# Nanobody variants against Azotobacter vinelandii rubredoxin

The target is rubredoxin from Azotobacter vinelandii.

Target sequence: MSARFEGSYLGDATRLADDAVLECKICWQRYDPAEGDPVWQIPPGTPFAALPAHWRCPRCDGDREQFMVVDG

Starting nanobody and first reference, numbered sequentially along the chain: EVQLVESGGGLVQAGGSLRLSCAASGFTDDDYDFGWYRQAPGKQRVVVASILDTDITHYPDSVKGRFTISRDNAKNTVYLQMNSLKPEDTAVYYCAKRYFYGGIVRHHWGQGTQVTVSS

Folding the sequences together gives this model.
Amino acid sequence: MSARFEGSYLGDATRLADDAVLECKICWQRYDPAEGDPVWQIPPGTPFAALPAHWRCPRCDGDREQFMVVDG
Amino acid sequence: EVQLVESGGGLVQAGGSLRLSCAASGFTDDDYDFGWYRQAPGKQRVVVASILDTDITHYPDSVKGRFTISRDNAKNTVYLQMNSLKPEDTAVYYCAKRYFYGGIVRHHWGQGTQVTVSS
């Protein structure tokens, strides 16, 4: 499987910076640690790697593997 | 180089409709994903419609059923049909072309077009 289908961190959260912003490949929903995720009650300041194991995209319900790091 | 030029913005009364167009140039295939974002004053830019290279579309609940993204490959143009417009839809609307670079998501942005919905 290519890295595109496992997310930009290849399933290894230690490869993500704490402030990395990610985007769902399916629906383009962003995860920005500075904002957290109000739908899942994730407070601002929460790195993507620290999200609950069962966290899913709040818009399309896609799994964590659908999220890729955004550059710009 | 990729260039995206939005048009179709303007002033419209609540309940009205607008169709935005995004003329894309400088790309050579249809594998790229497109989206429409909007940015209200003092707010971050947020996605309101996306269309994948497979033509699958997604919308946030705030616009679902009112907005429709589409693509005309013969004209290299992406559209956003906006119906039942509300004052809260007032924003600068940007076309975006998404691409992947080494497992990283990147976007090309258009210049934006203003949509103003009056009550």

All structures and binding outcomes here are computed predictions, not measurements.

## S50M and L52Q

Together, the CDR2 replacements S50M and L52Q leave predicted binding about the same. The longer M50 keeps serine's contact with target W28 and also reaches target C27, while Q52 only grazes the surface. Elsewhere the binder gains hydrogen bonds to target D32 and R4, but loses one to the target I26 backbone and some packing on target W28. These shifts may cancel, and the reference stays.

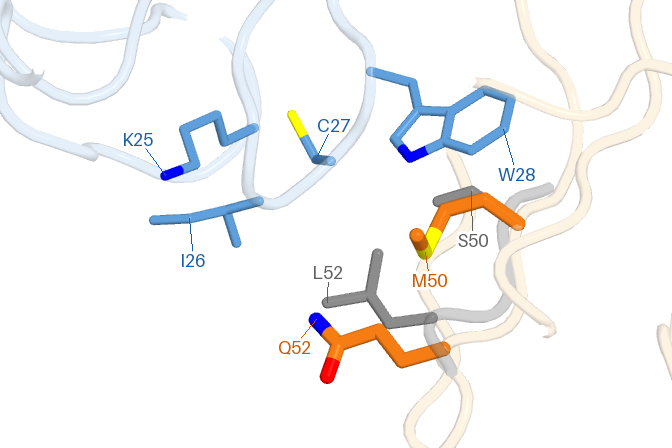
S50M and L52Q, with old side chains in gray, new ones in orange and target K25, I26, C27 and W28 in blue. Dashes in these pictures mark polar contacts in a single prediction; some don't hold up in repeat predictions, and the text doesn't count them.

## V105A

V105A, in CDR3, is predicted to make little difference to binding. Alanine gives up valine's packing against target M68 and V70 but keeps the backbone hydrogen bonds to target V69 and D71. This suggests that main-chain pairing matters more here than side-chain bulk. The reference keeps V105.

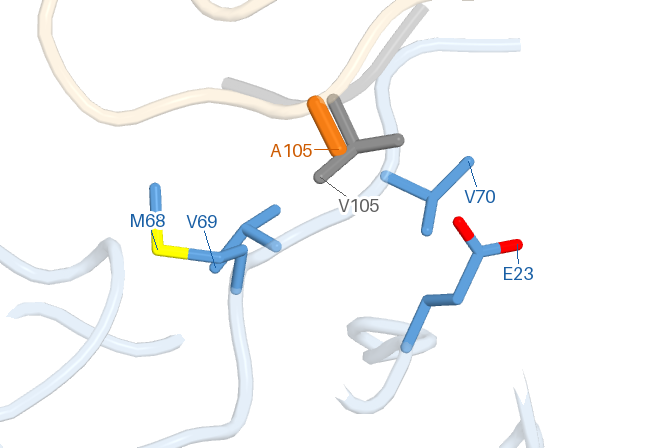
V105A beside target E23, M68, V69 and V70.

## D33M and G103V

The variant with D33M in CDR1 and G103V in CDR3 is predicted to bind about as well as the reference. V103 rests against target S8 and hydrogen-bonds to it through the binder backbone. M33 only brushes target W28, where aspartate packs, while binder L52 comes into firmer contact with that ring. Neither replacement is carried forward.

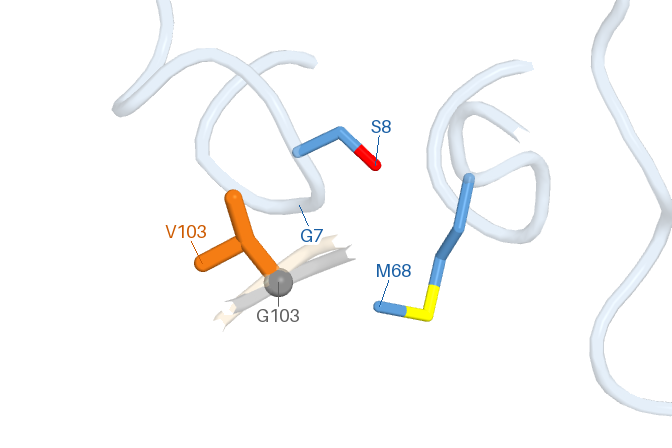
G103V beside target G7, S8 and M68.

## L52D

Predicted binding holds steady with L52D in CDR2. Leucine lies at the fringe of target K25, I26 and W28, and aspartate finds no lasting contact, despite the nearby lysine. The binder picks up contacts with target M1 and sheds others at target I26, W28 and V70. Position 52 appears tolerant, and the reference is unchanged.

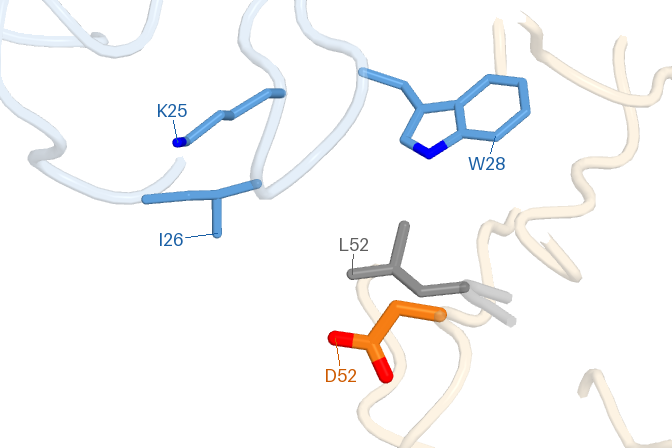
L52D with target K25, I26 and W28.

## R106H

R106H in CDR3 brings no clear predicted gain or loss. Histidine lies against target D71, as arginine does, and adds a hydrogen bond to it. New contacts form at target S2, while some packing on target V70 and W28 disappears. A full positive charge seems unnecessary here, though the reference retains R106.

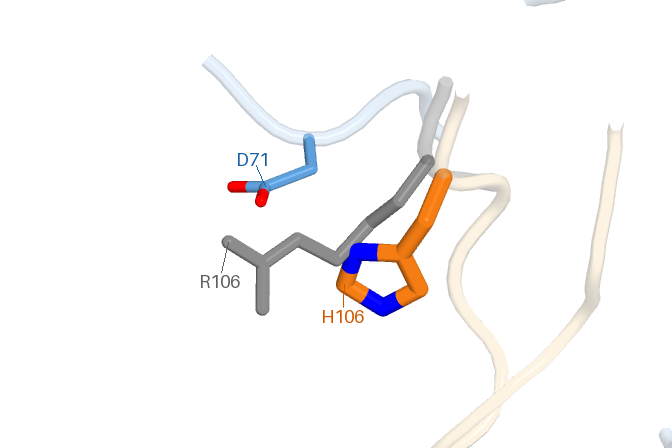
R106H beside target D71.

## H58N

With H58N in CDR2, predicted binding is essentially unchanged. Asparagine preserves histidine's hydrogen bond to the target I26 backbone and its contact with target C27, but no longer packs against target I26. Binder D31 also gains contacts at target S2 and A3. The amide seems an adequate polar substitute for the ring, but the variant does not displace the reference.

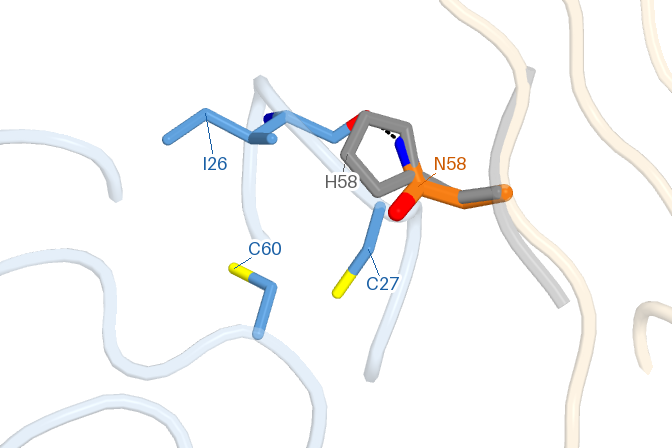
H58N with target I26, C27 and C60.

## L52M and R98W

Pairing L52M in CDR2 with R98W in CDR3 is predicted to weaken binding. In the reference, R98 forms a salt bridge with target E23, hydrogen-bonds to the backbone of target C24 and K25, and lies against target K25 and W28. Tryptophan lacks the charge and the multiple donors for that network. Since other replacements at 52 are tolerated, R98W is the likelier cause, but it is not tested alone and the variant has no reliable modelled placement. Both are dropped.

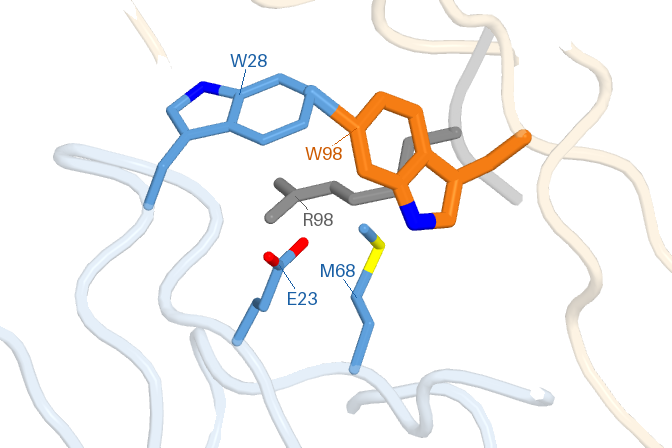
R98W with target E23, W28 and M68, the old binder superimposed on the new pose.

## G35S and V105K

G35S in CDR1 and V105K in CDR3 give a predicted loss. The new contacts are uncertain because the binder cannot be positioned with confidence. In the reference, G35 sits just within reach of target W28, and V105 covers the nonpolar target M68 and V70. Serine may crowd the ring, or lysine's charge may suit that patch poorly. The reference stands.

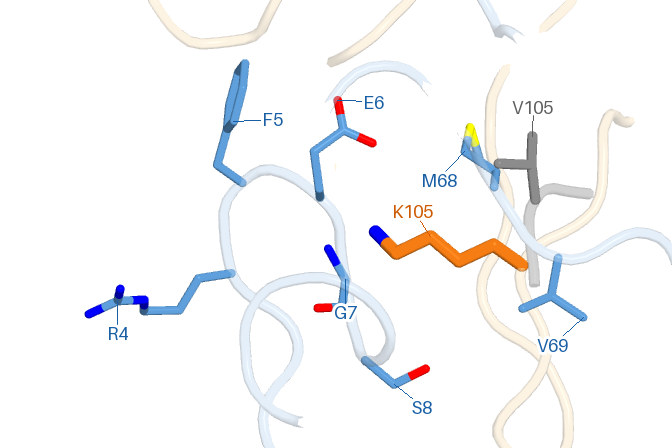
V105K with target R4 through S8, M68 and V69, the old binder overlaid on the new pose.

## H58L

On its own, H58L in CDR2 is predicted to diminish binding. No dependable pose emerges, but the chemistry offers a reason. Histidine and the tolerated asparagine both hydrogen-bond to the target I26 backbone, which a leucine side chain cannot do. Polarity therefore seems to matter here, although that particular bond lapses in some neutral variants. Leucine is not adopted.

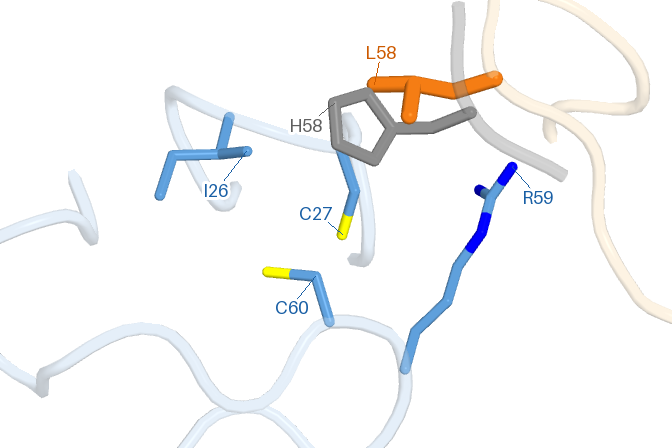
H58L with target I26, C27, R59 and C60.

## D33R and G35M

With D33R and G35M, both in CDR1, the nanobody is predicted to bind more weakly. In the reference, D33 packs against target W28 and G35 lies at its edge. Two much longer side chains could overcrowd this spot, and the charge reversal at 33 may also contribute. The variant's pose is too uncertain to tell, and neither replacement is kept.

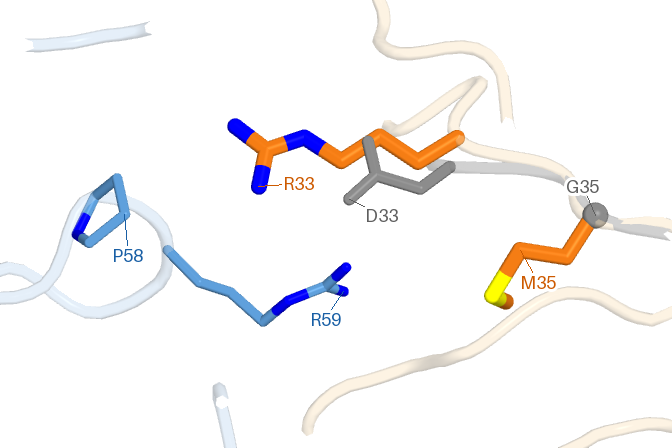
D33R and G35M with target P58 and R59, the old binder superimposed on the new pose.

## G35L and H107L

Combining G35L in CDR1 with H107L in CDR3 is predicted to weaken binding. In the reference, H107 hydrogen-bonds to target E23 and touches target W28. Leucine cannot make that bond, and a second leucine at 35 adds bulk near the same tryptophan. Either could be responsible, and there is no trustworthy pose to consult. The reference is retained.

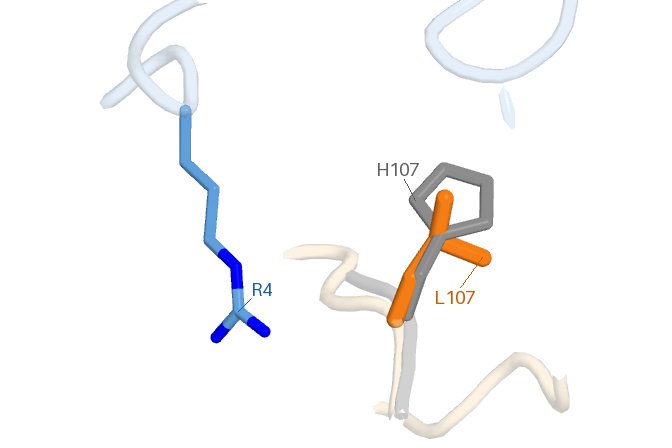
H107L with target R4, the old binder overlaid on the new pose.

## L52K and V105L

L52K in CDR2 and V105L in CDR3 leave predicted binding level with the reference. K52 reaches the target K25 backbone with a hydrogen bond. L105 keeps valine's packing and backbone pairing and extends to target E23, but binder R98 loses its salt bridge to that residue. Binder F100 also shifts from target M68 to target E6 and G7. The trade looks even, and neither replacement is carried forward.

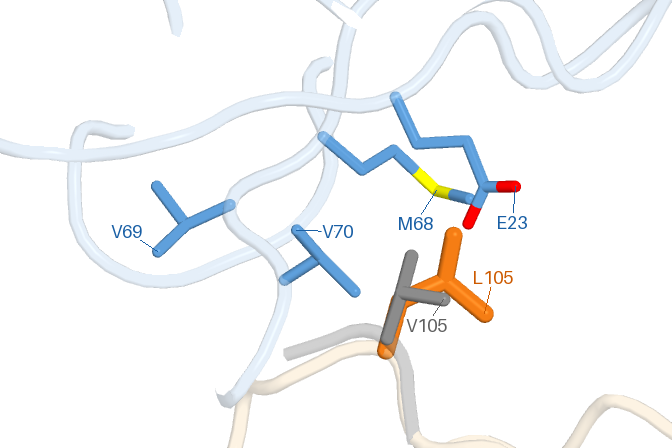
V105L beside target E23, M68, V69 and V70.

## F100I

F100I in CDR3 is predicted to strengthen binding slightly. Isoleucine maintains phenylalanine's contact with target M68 and adds one with target K25, although binder H107 no longer packs against target W28. A compact, branched side chain may fit better than a flat ring beside the methionine and the lysine's hydrocarbon stem. This variant becomes the reference.

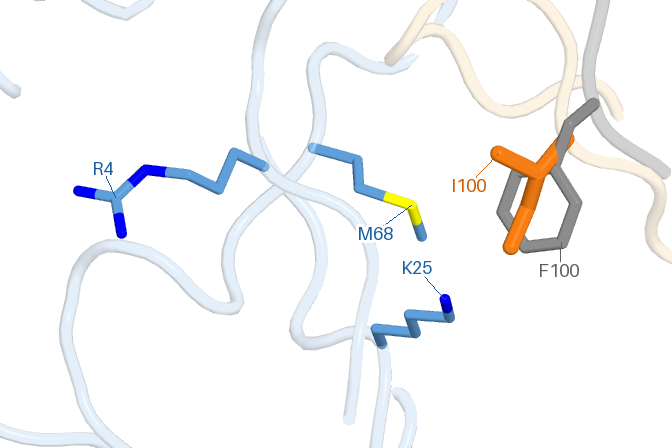
F100I with target R4, K25 and M68.

## F34M and G103F

Adding F34M in CDR1 and G103F in CDR3 is predicted to boost binding. F103 retains the backbone hydrogen bond that glycine makes with target V69 in the current reference, and sets its ring against target Y9 and L10. Binder position 34 only skims target W28 before and after. The new hydrophobic packing is a plausible explanation, though no variant separates the two replacements. Both join F100I in the reference.

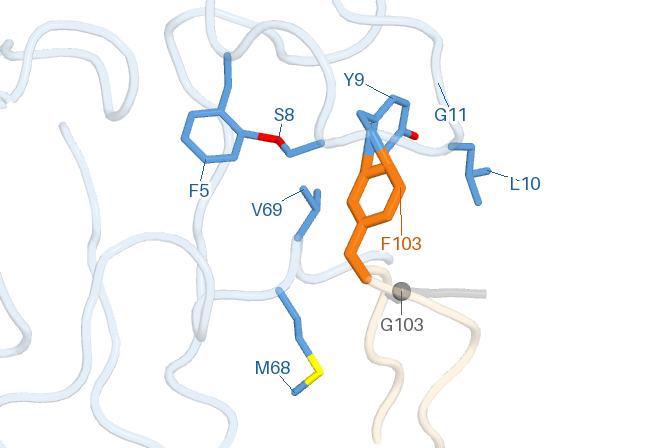
G103F with target F5, S8, Y9, L10, G11, M68 and V69.

## H58N and Y99D

H58N in CDR2 together with Y99D in CDR3 yields a slight predicted gain. N58 again keeps the hydrogen bond to the target I26 backbone and the contact with target C27, while giving up packing on target I26. Neither tyrosine nor aspartate at binder position 99 engages the target consistently, so the contacts do not explain the gain. H58N alone is neutral on the starting background, but that does not isolate Y99D on this one. Both replacements are kept.

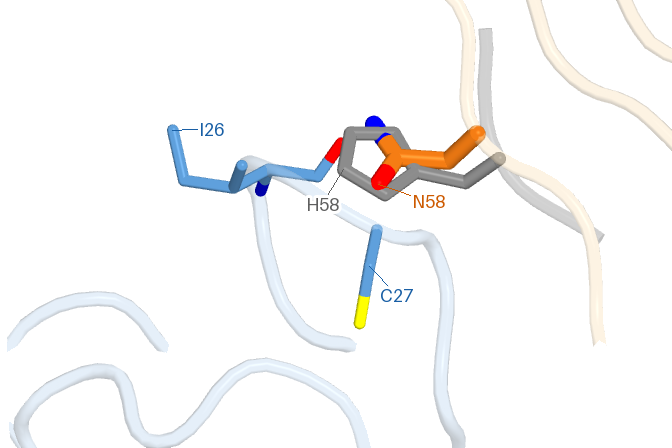
H58N beside target I26 and C27.

## The design with F34M, H58N, Y99D, F100I and G103F

The best variant overall has this sequence: EVQLVESGGGLVQAGGSLRLSCAASGFTDDDYDMGWYRQAPGKQRVVVASILDTDITNYPDSVKGRFTISRDNAKNTVYLQMNSLKPEDTAVYYCAKRDIYGFIVRHHWGQGTQVTVSS

It is predicted to bind far more tightly than the starting nanobody, and its interface is modelled with moderate confidence.

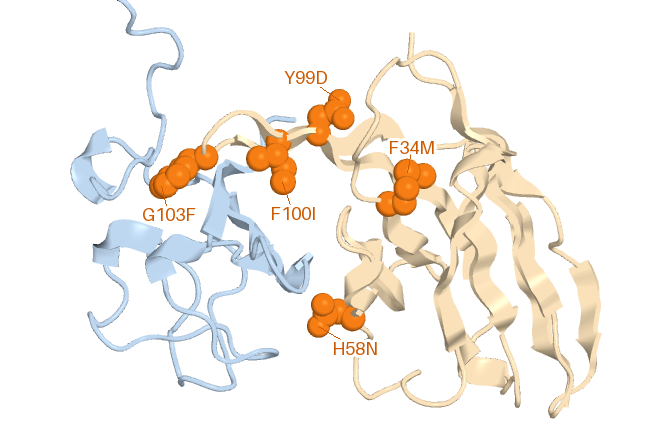
The whole complex, with the target in pale blue, the binder in pale orange and side chains that differ from the start as orange spheres.

## What this target wants from a binder

The predictions favor a binder that surrounds target W28 without crowding it. Binder D33, Y37, V47, S50, L52 and R98 do this in the best variant, so the framework contributes alongside the CDRs. Glycine is the safest choice at binder position 35: every variant that replaces it shows a predicted loss, though each carries a second replacement.

Nearby, the predictions favor polar partners. Binder R98 serves target E23 and the backbone of target C24 and K25, binder H107 also bonds to target E23, and histidine or asparagine at 58 meets the target I26 backbone. Leucine at 58 is disfavored on its own, whereas the evidence against R98W, H107L and D33R comes only from pairs.

Along CDR3, the favored arrangement pairs the binder backbone with target V69 and D71 and flanks it with hydrophobic side chains: I100 on target M68, F103 on target Y9 and L10, and I104 on target F5 and V69. Binder position 105 accepts alanine, valine or leucine, while lysine is suspect. Positions 52 and 106 appear more permissive, and extra hydrogen bonds there come with no clear predicted gain.